Mutating a minibinder against a bacterial response regulator

The target is a two-component system response regulator from Rhodospirillales, possibly just one domain of it: MTKEQAHILLVEDDPATQALLSAFLREAGYSVSGASTAEAMRQAMARATVDLILLDLNLPDGDGIQLAHSVRKQSRVPIIMVTARAQPRDRITGLELGADDYVTKPFHPRELVARVRNVLGRLNGNKEAPGGVVYKFAGWEMDLLWRKLTSPDGDPISMTATEFDLLAVLVARAGQPLTRDQLLEATGAPGREVNDRSIDTLISRIRRKLGDARGGQRMVETCHGHGYRFAVDVQAG

The starting binder has 73 residues: SALKEIIEIMKEYKVPSAKEFEKIISKFSEEKLEELLRHIKMMINYHKSYGERPSSKYFNNFVEERIKQLQQQ

A model of the two together, with the target as the first chain:
Amino acid sequence: MTKEQAHILLVEDDPATQALLSAFLREAGYSVSGASTAEAMRQAMARATVDLILLDLNLPDGDGIQLAHSVRKQSRVPIIMVTARAQPRDRITGLELGADDYVTKPFHPRELVARVRNVLGRLNGNKEAPGGVVYKFAGWEMDLLWRKLTSPDGDPISMTATEFDLLAVLVARAGQPLTRDQLLEATGAPGREVNDRSIDTLISRIRRKLGDARGGQRMVETCHGHGYRFAVDVQAG
Amino acid sequence: SALKEIIEIMKEYKVPSAKEFEKIISKFSEEKLEELLRHIKMMINYHKSYGERPSSKYFNNFVEERIKQLQQQ
Repeated sequence: MTKEQAHILLVEDDPATQALLSAFLREAGYSVSGASTAEAMRQAMARATVDLILLDLNLPDGDGIQLAHSVRKQSRVPIIMVTARAQPRDRITGLELGADDYVTKPFHPRELVARVRNVLGRLNGNKEAPGGVVYKFAGWEMDLLWRKLTSPDGDPISMTATEFDLLAVLVARAGQPLTRDQLLEATGAPGREVNDRSIDTLISRIRRKLGDARGGQRMVETCHGHGYRFAVDVQAG
Repeated sequence: SALKEIIEIMKEYKVPSAKEFEKIISKFSEEKLEELLRHIKMMINYHKSYGERPSSKYFNNFVEERIKQLQQQ
């Protein structure tokens, strides 16, 4: 069985890096085209169907974060950002990357290919993707492949990468109390400042996004002296 | 020379299209050849930093892409 020939647009101004990444992606079975500037990227998108964009934040003629936001408003094409600098905290500007994934240089090429494959899993539908797990709970839907959280009313909920990862760990182990150390260990964002108060802050943000700010019954429960637990039934699908 | 060194490296890595690439790059300026050589070395060092060696197929794909880029300059 051959891999589907998805087309990746690689936006990178350094020719050596562009060739290096293109070779990894082509070896993995993808079709690849390159763009060295924001204008070249726009022209490439206008001329052909693009299934995924790999976007370097440092472009000579534009702001990569702003460009990602612009693309997201006009297209559902997935975007993975590639950057030379780790974003140390979830205090990145209100743009919050706007991307489906975020990769920090230097990275192992196998990790990049795996992230591309995971993001592109939609091409095979949900029936073929072990990494395409969808969790359903209390009317919510959490798509691990597309990293999307949808409310019972069908509204998409914006989450940072760290917030999504933390919620995903809790949901995957629903009913199990998880210590702050276990939660910290499971959220492996690069450049993350790690301490117990960071987990409490992230939980508070997640609760607000779930509409779970009222006392009493909560989807994310505090286990006093132990940590946190996801307290509703979860169906993996 | 840069050309000779590129040819020797492609033989060492058993690059499938080495003879085709040699014909194309023999027409490149010295500046382009020096750039290509530098990037081949950078690519080899990148794999080496992970304790790896580029496959013949990967090497071929890398050189092919760099040649396309250099021809468009």

The target's site has a helical part and a loop. The helical part presents a mostly nonpolar surface of P15, A16, A19, L20, A23 and F24, alongside the polar Q18, S22, R26 and E27. The loop runs through P106, F107, H108 and P109. The binder meets this site with helix 3, helix 4 and the loop between them.

All structures here are predicted, and every verdict on binding is computed from their interfaces rather than measured. Mutations are always in the binder. Each variant is made from, and compared with, the running best, which at first is the starting design.

1. Y46->N + E52->K + R66->H makes predicted binding weaker. Y46, on helix 3, lies against target L20, F24 and P109 and hydrogen bonds to the backbone of target F107. E52, in the loop, hydrogen bonds to target H108, while R66, on helix 4, rests on target P15 and A19. The variant cannot be placed reliably, so its contacts are unknown. Asparagine is probably too short to stand in for tyrosine, but any of the three changes could contribute.

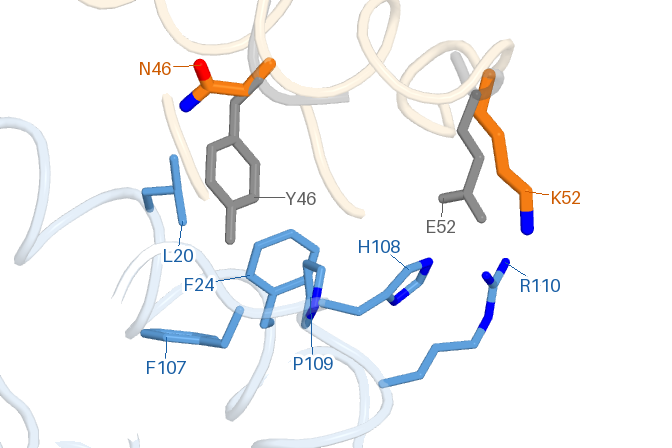
Y46->N and E52->K near target L20, F24, F107 and H108, with old side chains in gray, new ones in orange and target residues in blue. The close-ups each come from a single predicted structure, whose polar contacts are dashed; a bond that most other predictions lack is treated as absent in the text.

2. S55->N + K57->M + Q69->G is less likely to bind, by the model. In the starting design, loop residue S55 hydrogen bonds to target E27, which K57 on helix 4 only grazes. Further along that helix, Q69 sits on target P15 and hydrogen bonds to target Q18. Glycine removes that side chain and tends to loosen helices, a plausible cost, though no dependable pose emerges to show it.

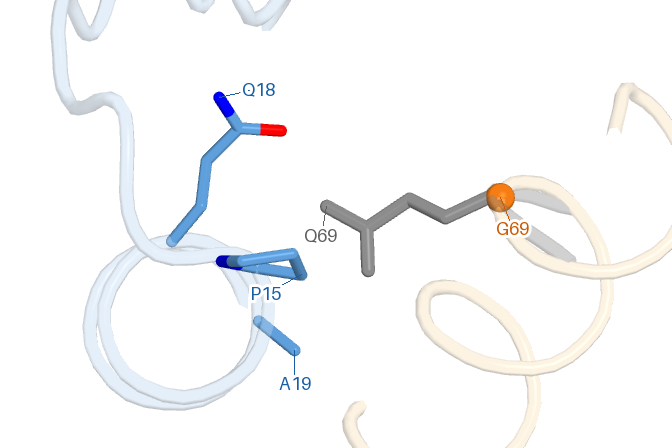
Q69->G beside target P15, Q18 and A19.

3. E65->Q is predicted to be tolerated, with little change either way. The glutamate on helix 4 touches target A19 and forms a salt bridge with target R26. Glutamine keeps the A19 contact and hydrogen bonds to target Q18, S22 and R26. These neutral bonds may make up for the lost charge pair. With no clear gain, E65 stays.

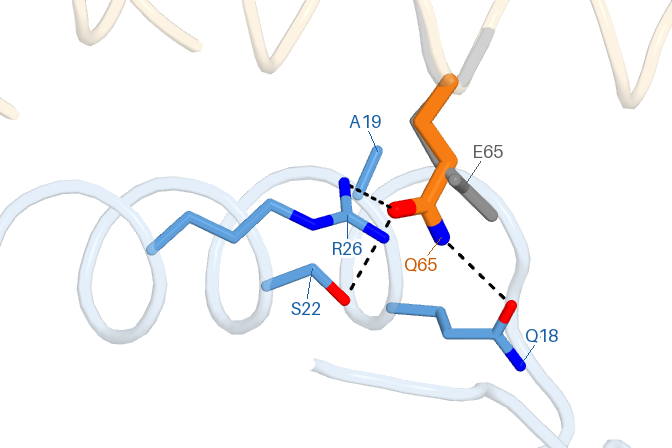
E65->Q among target Q18, A19, S22 and R26.

4. S55->K + E65->F + R66->L is predicted to bind more weakly. It replaces the serine bonded to target E27, the glutamate paired with target R26 and the arginine lying over target P15 and A19. Lysine might seem a natural partner for E27, but a nearby opposite charge does not guarantee a fit. The model finds no convincing arrangement for the complex, and the cause remains open.

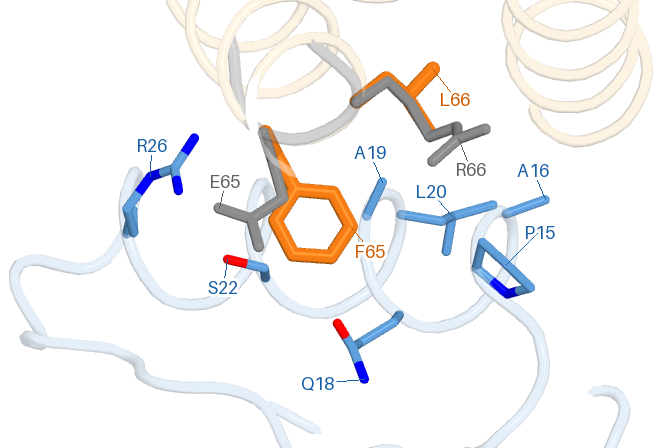
E65->F and R66->L facing target P15, A19, S22 and R26.

5. H47->F is predicted to be damaging. The histidine on helix 3 leans on target F24, where a more hydrophobic ring looks chemically reasonable. Yet the variant's position on the target becomes uncertain, and the known contacts do not explain why.

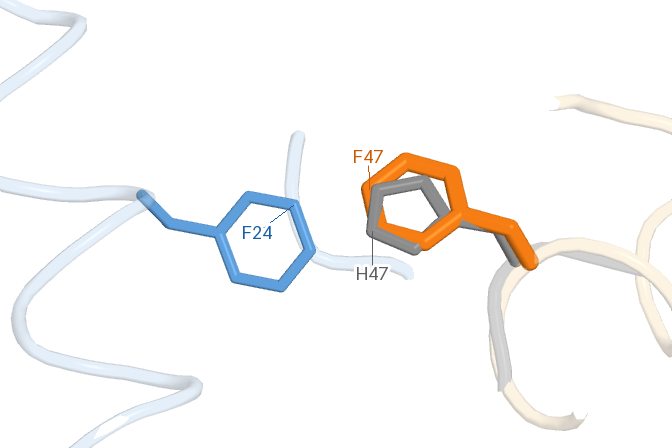
H47->F next to target F24.

6. E65->L leaves predicted binding about the same. Leucine gives up the salt bridge and instead nestles against target A19, S22 and R26. Since glutamate, glutamine and leucine fare alike, this position on helix 4 seems not to need a charge. The starting design remains the running best.

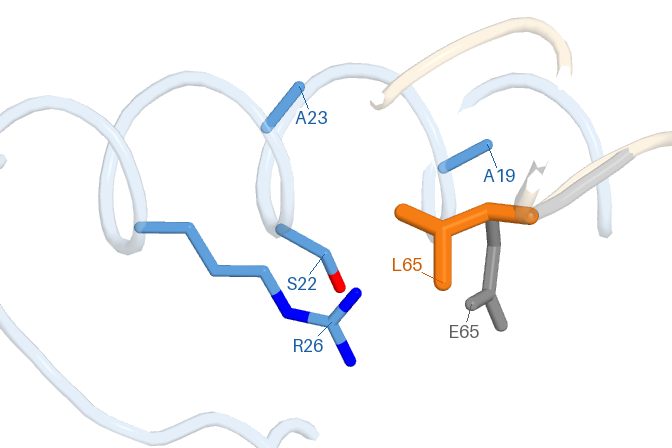
E65->L alongside target A19, S22 and R26.

7. H47->F + Y58->F + N61->F is predicted to bind far more tightly and becomes the running best. F47 lies on target F24, as the histidine did. On helix 4, Y58 touched target A23 and F24 and hydrogen bonded to the backbone of target L20; F58 loses that bond but packs against L20, A23, F24 and E27. Where N61 reached only target A23, F61 extends to target R26 and E27, whose side chains have nonpolar stretches that a ring can cover.

The salt bridge with target R26 passes from binder E65 to E64, while binder M42 leaves target A16 and binder Y50 stops packing against target F107. Broader hydrophobic coverage may explain the gain, but no single mutation can take the credit. H47->F was damaging alone in the predictions, so its effect appears to depend on its neighbors.

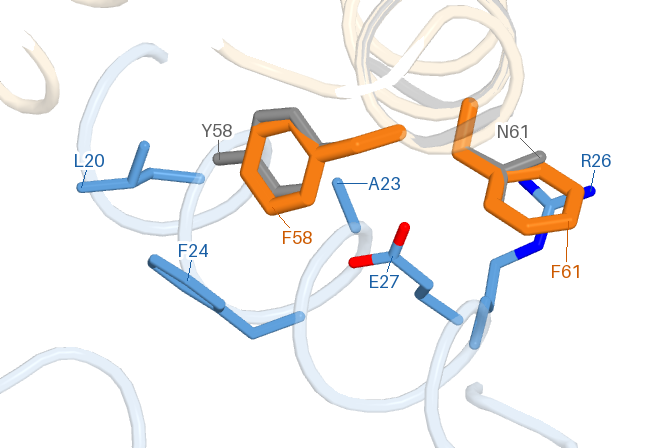
Y58->F and N61->F over target L20, A23, F24, R26 and E27.

8. With Q69->E, predicted binding is much weaker. In the running best, this helix 4 glutamine rests on target P15 and hydrogen bonds to both the P15 backbone and target Q18. Glutamate holds no lasting contact. It has nearly the same shape but cannot donate a hydrogen bond to a backbone carbonyl, which may be the problem. The binder also shifts: its M42, Y46 and Y50 gain packing, but S55 loses target E27, E64 loses target R26 and E65 loses target A19.

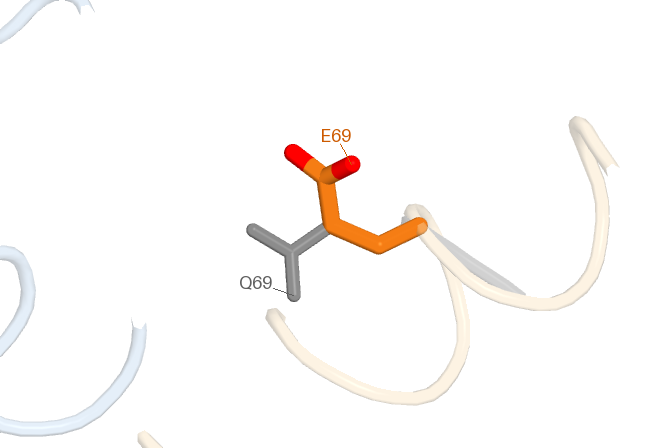
Q69->E, with no target residue close enough to be drawn.

9. F58->A makes little difference to predicted binding. The ring on helix 4 covers target L20, A23, F24 and E27, whereas alanine merely brushes A23 and E27. Binder E52 regains its hydrogen bond to target H108, which could offset some of the loss. Even so, the result suggests that a well-packed side chain can be dispensable. F58 is retained.

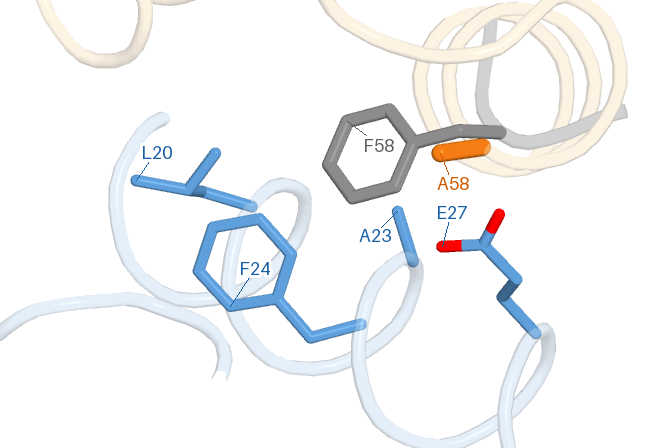
F58->A opposite target L20, A23, F24 and E27.

10. F58->M + F61->D + F62->Y is far less likely to bind, by the model, and yields no trustworthy pose. All three rings belong to helix 4 and lie along the target's helical surface, with F62 on target A19 and L20. Aspartate would put a negative charge near target E27, and tyrosine would bring a hydroxyl to a nonpolar patch. Either could be costly, and methionine's part is unknown.

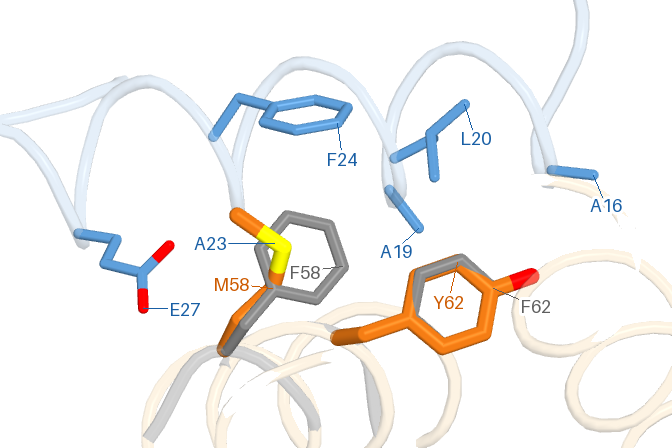
F58->M and F62->Y near target A19, L20, A23 and F24.

11. H39->M is predicted to be highly damaging. Both side chains touch target A16 from helix 3, and binder M42 now joins in there. However, binder R66 and Q69 both lose their packing on target P15. The substitution may disturb how helix 4 sits, though the contacts at position 39 do not account for so large a drop.

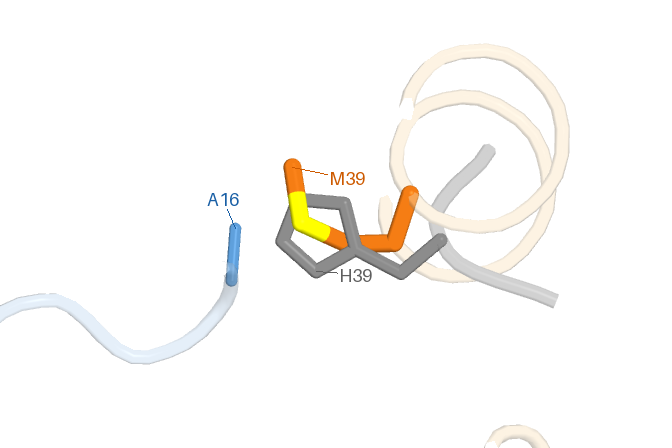
H39->M beside target A16.

12. E52->L gives stronger predicted binding and is carried forward as the running best. The loop glutamate had no persistent target contact in the previous best, whereas leucine settles on target P109. Binder F47 now reaches P109 too, and binder Y50 packs against target F107 again. Proline offers a nonpolar ring, so replacing an idle charge with leucine probably completes a small hydrophobic cluster around it.

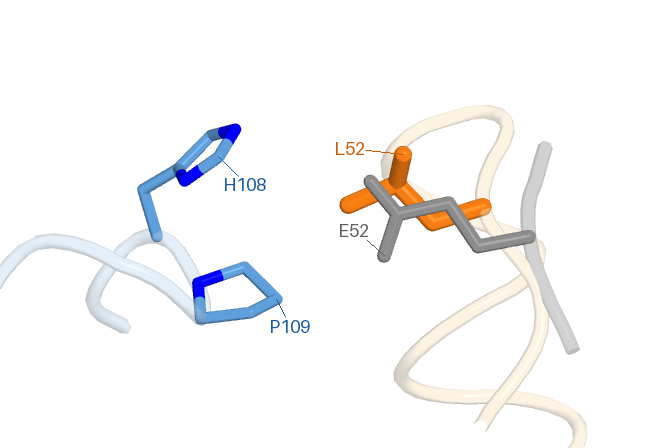
E52->L near target H108 and P109.

13. For Y46->T + F61->S + Q69->M, predicted binding falls sharply. Threonine and serine are much smaller than the rings that cover target L20, F24 and P109 and target A23, R26 and E27, respectively. Methionine cannot reproduce the glutamine's hydrogen bonds to target P15 and Q18. These losses span the site, but without a well-defined pose their shares cannot be separated.

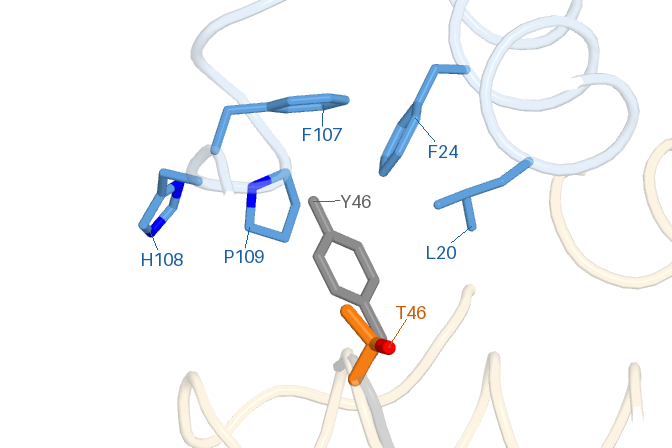
Y46->T facing target L20, F24, F107 and P109.

14. F47->H + F58->S + F61->Y is predicted to bind more weakly. H47 keeps target F24 but loses target P109, and S58 only skims the surface that F58 covered. Y61 preserves the contacts with target A23, R26 and E27. Alanine was tolerated at 58 earlier, so lost bulk there is an incomplete explanation; greater polarity or the thinner cluster at P109 may matter.

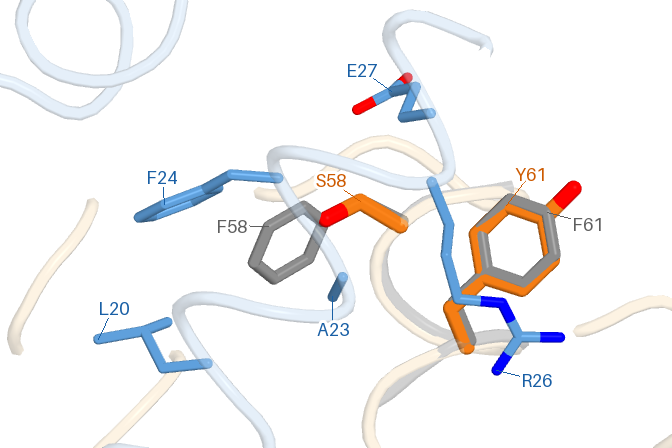
F61->Y and F58->S along target A23, F24, R26 and E27.

15. F47->Q + L52->F + K57->M also lowers the predicted likelihood of binding. Glutamine stays on target F24 but gives up target P109. F52 keeps P109 and adds target H108, while M57 loses the lysine's faint contact with target E27. As in the previous variant, a polar residue at 47 withdraws from P109, a suggestive pattern that neither variant isolates.

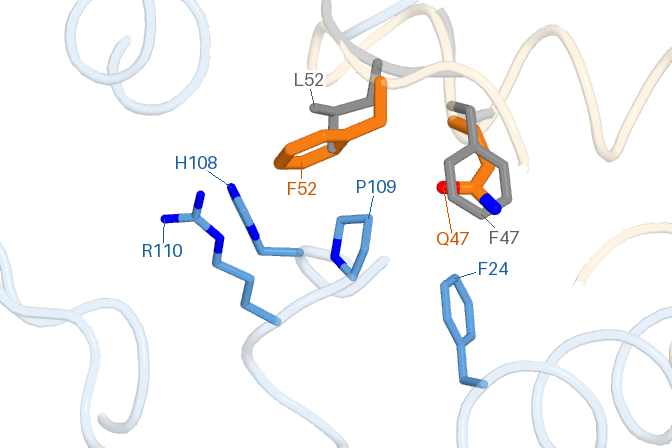
L52->F and F47->Q around target F24, H108 and P109.

16. Y46->F is predicted to be severely damaging. The helix 3 ring still packs against target L20, F24 and P109, and now against F107 too. What disappears is the hydroxyl and its hydrogen bond to the backbone of target F107. That bond probably anchors the binder to the target loop in a way that packing cannot replace.

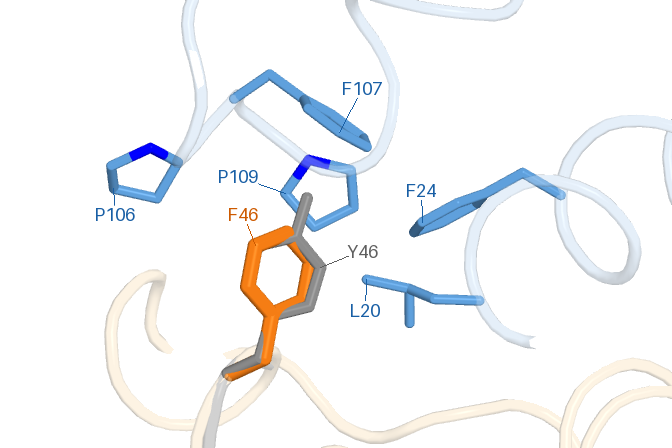
Y46->F among target L20, F24, F107 and P109.

17. F61->V + R66->V + Q69->V makes predicted binding far weaker. V61 retains target A23 and R26 but no longer reaches target E27. V66 loses target P15 and scarcely meets target A19, and V69 grazes P15 without the glutamine's hydrogen bonds. Binder E65 gains contact with target S22 and a salt bridge to target R26, evidently not enough. Valine is likely too short for these positions, and its branched shape is also a poor fit for a helix.

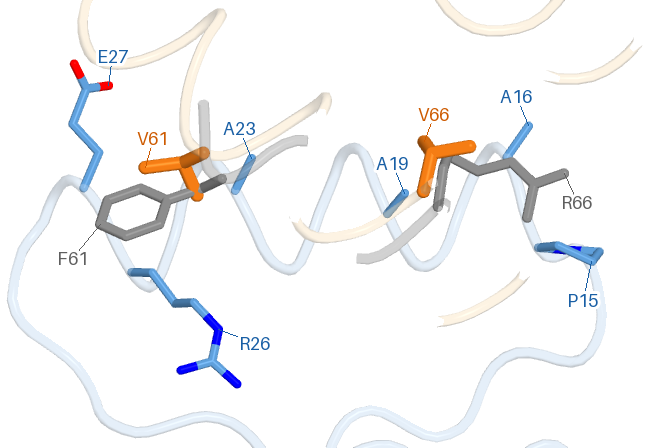
F61->V and R66->V opposite target P15, A19, A23 and R26.

The overall best is variant 12, which carries H47->F + E52->L + Y58->F + N61->F and is predicted to bind far more tightly than the starting design: SALKEIIEIMKEYKVPSAKEFEKIISKFSEEKLEELLRHIKMMINYFKSYGLRPSSKFFNFFVEERIKQLQQQ

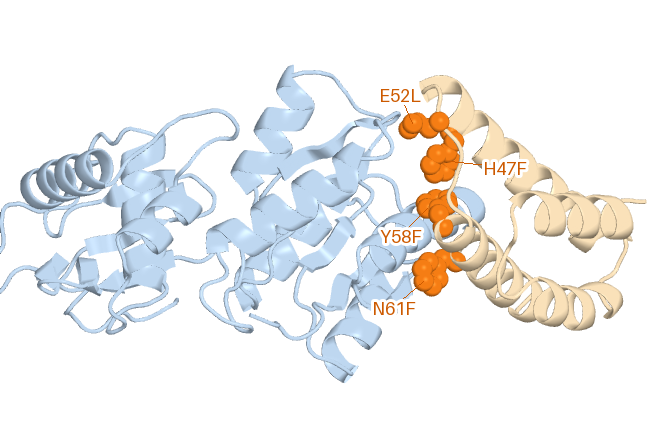
The final complex, with the target in pale blue, the binder in pale orange and the side chains that differ from the start as orange spheres.

Against this target, the predictions favor hydrophobic coverage held in place by specific hydrogen bonds. The clearest preferences are for binder Y46, bonded to the backbone of target F107, Q69, bonded to target P15 and Q18, and H39 beside target A16. Around target P109 they favor leucine at binder position 52, in the company of F47 and Y50. Binder F61 and F62 cover the target's helical surface in the best design, though neither is tested alone, and F47 succeeds only in combination. Positions 58 and 65 appear more forgiving, accepting alanine at the first and glutamine or leucine at the second.

The predictions argue against removing the hydroxyl at 46, putting glutamate at 69 or methionine at 39, and shortening 61, 66 and 69 together. Extra nonpolar contact appears useful only while the binder's polar anchors stay in place.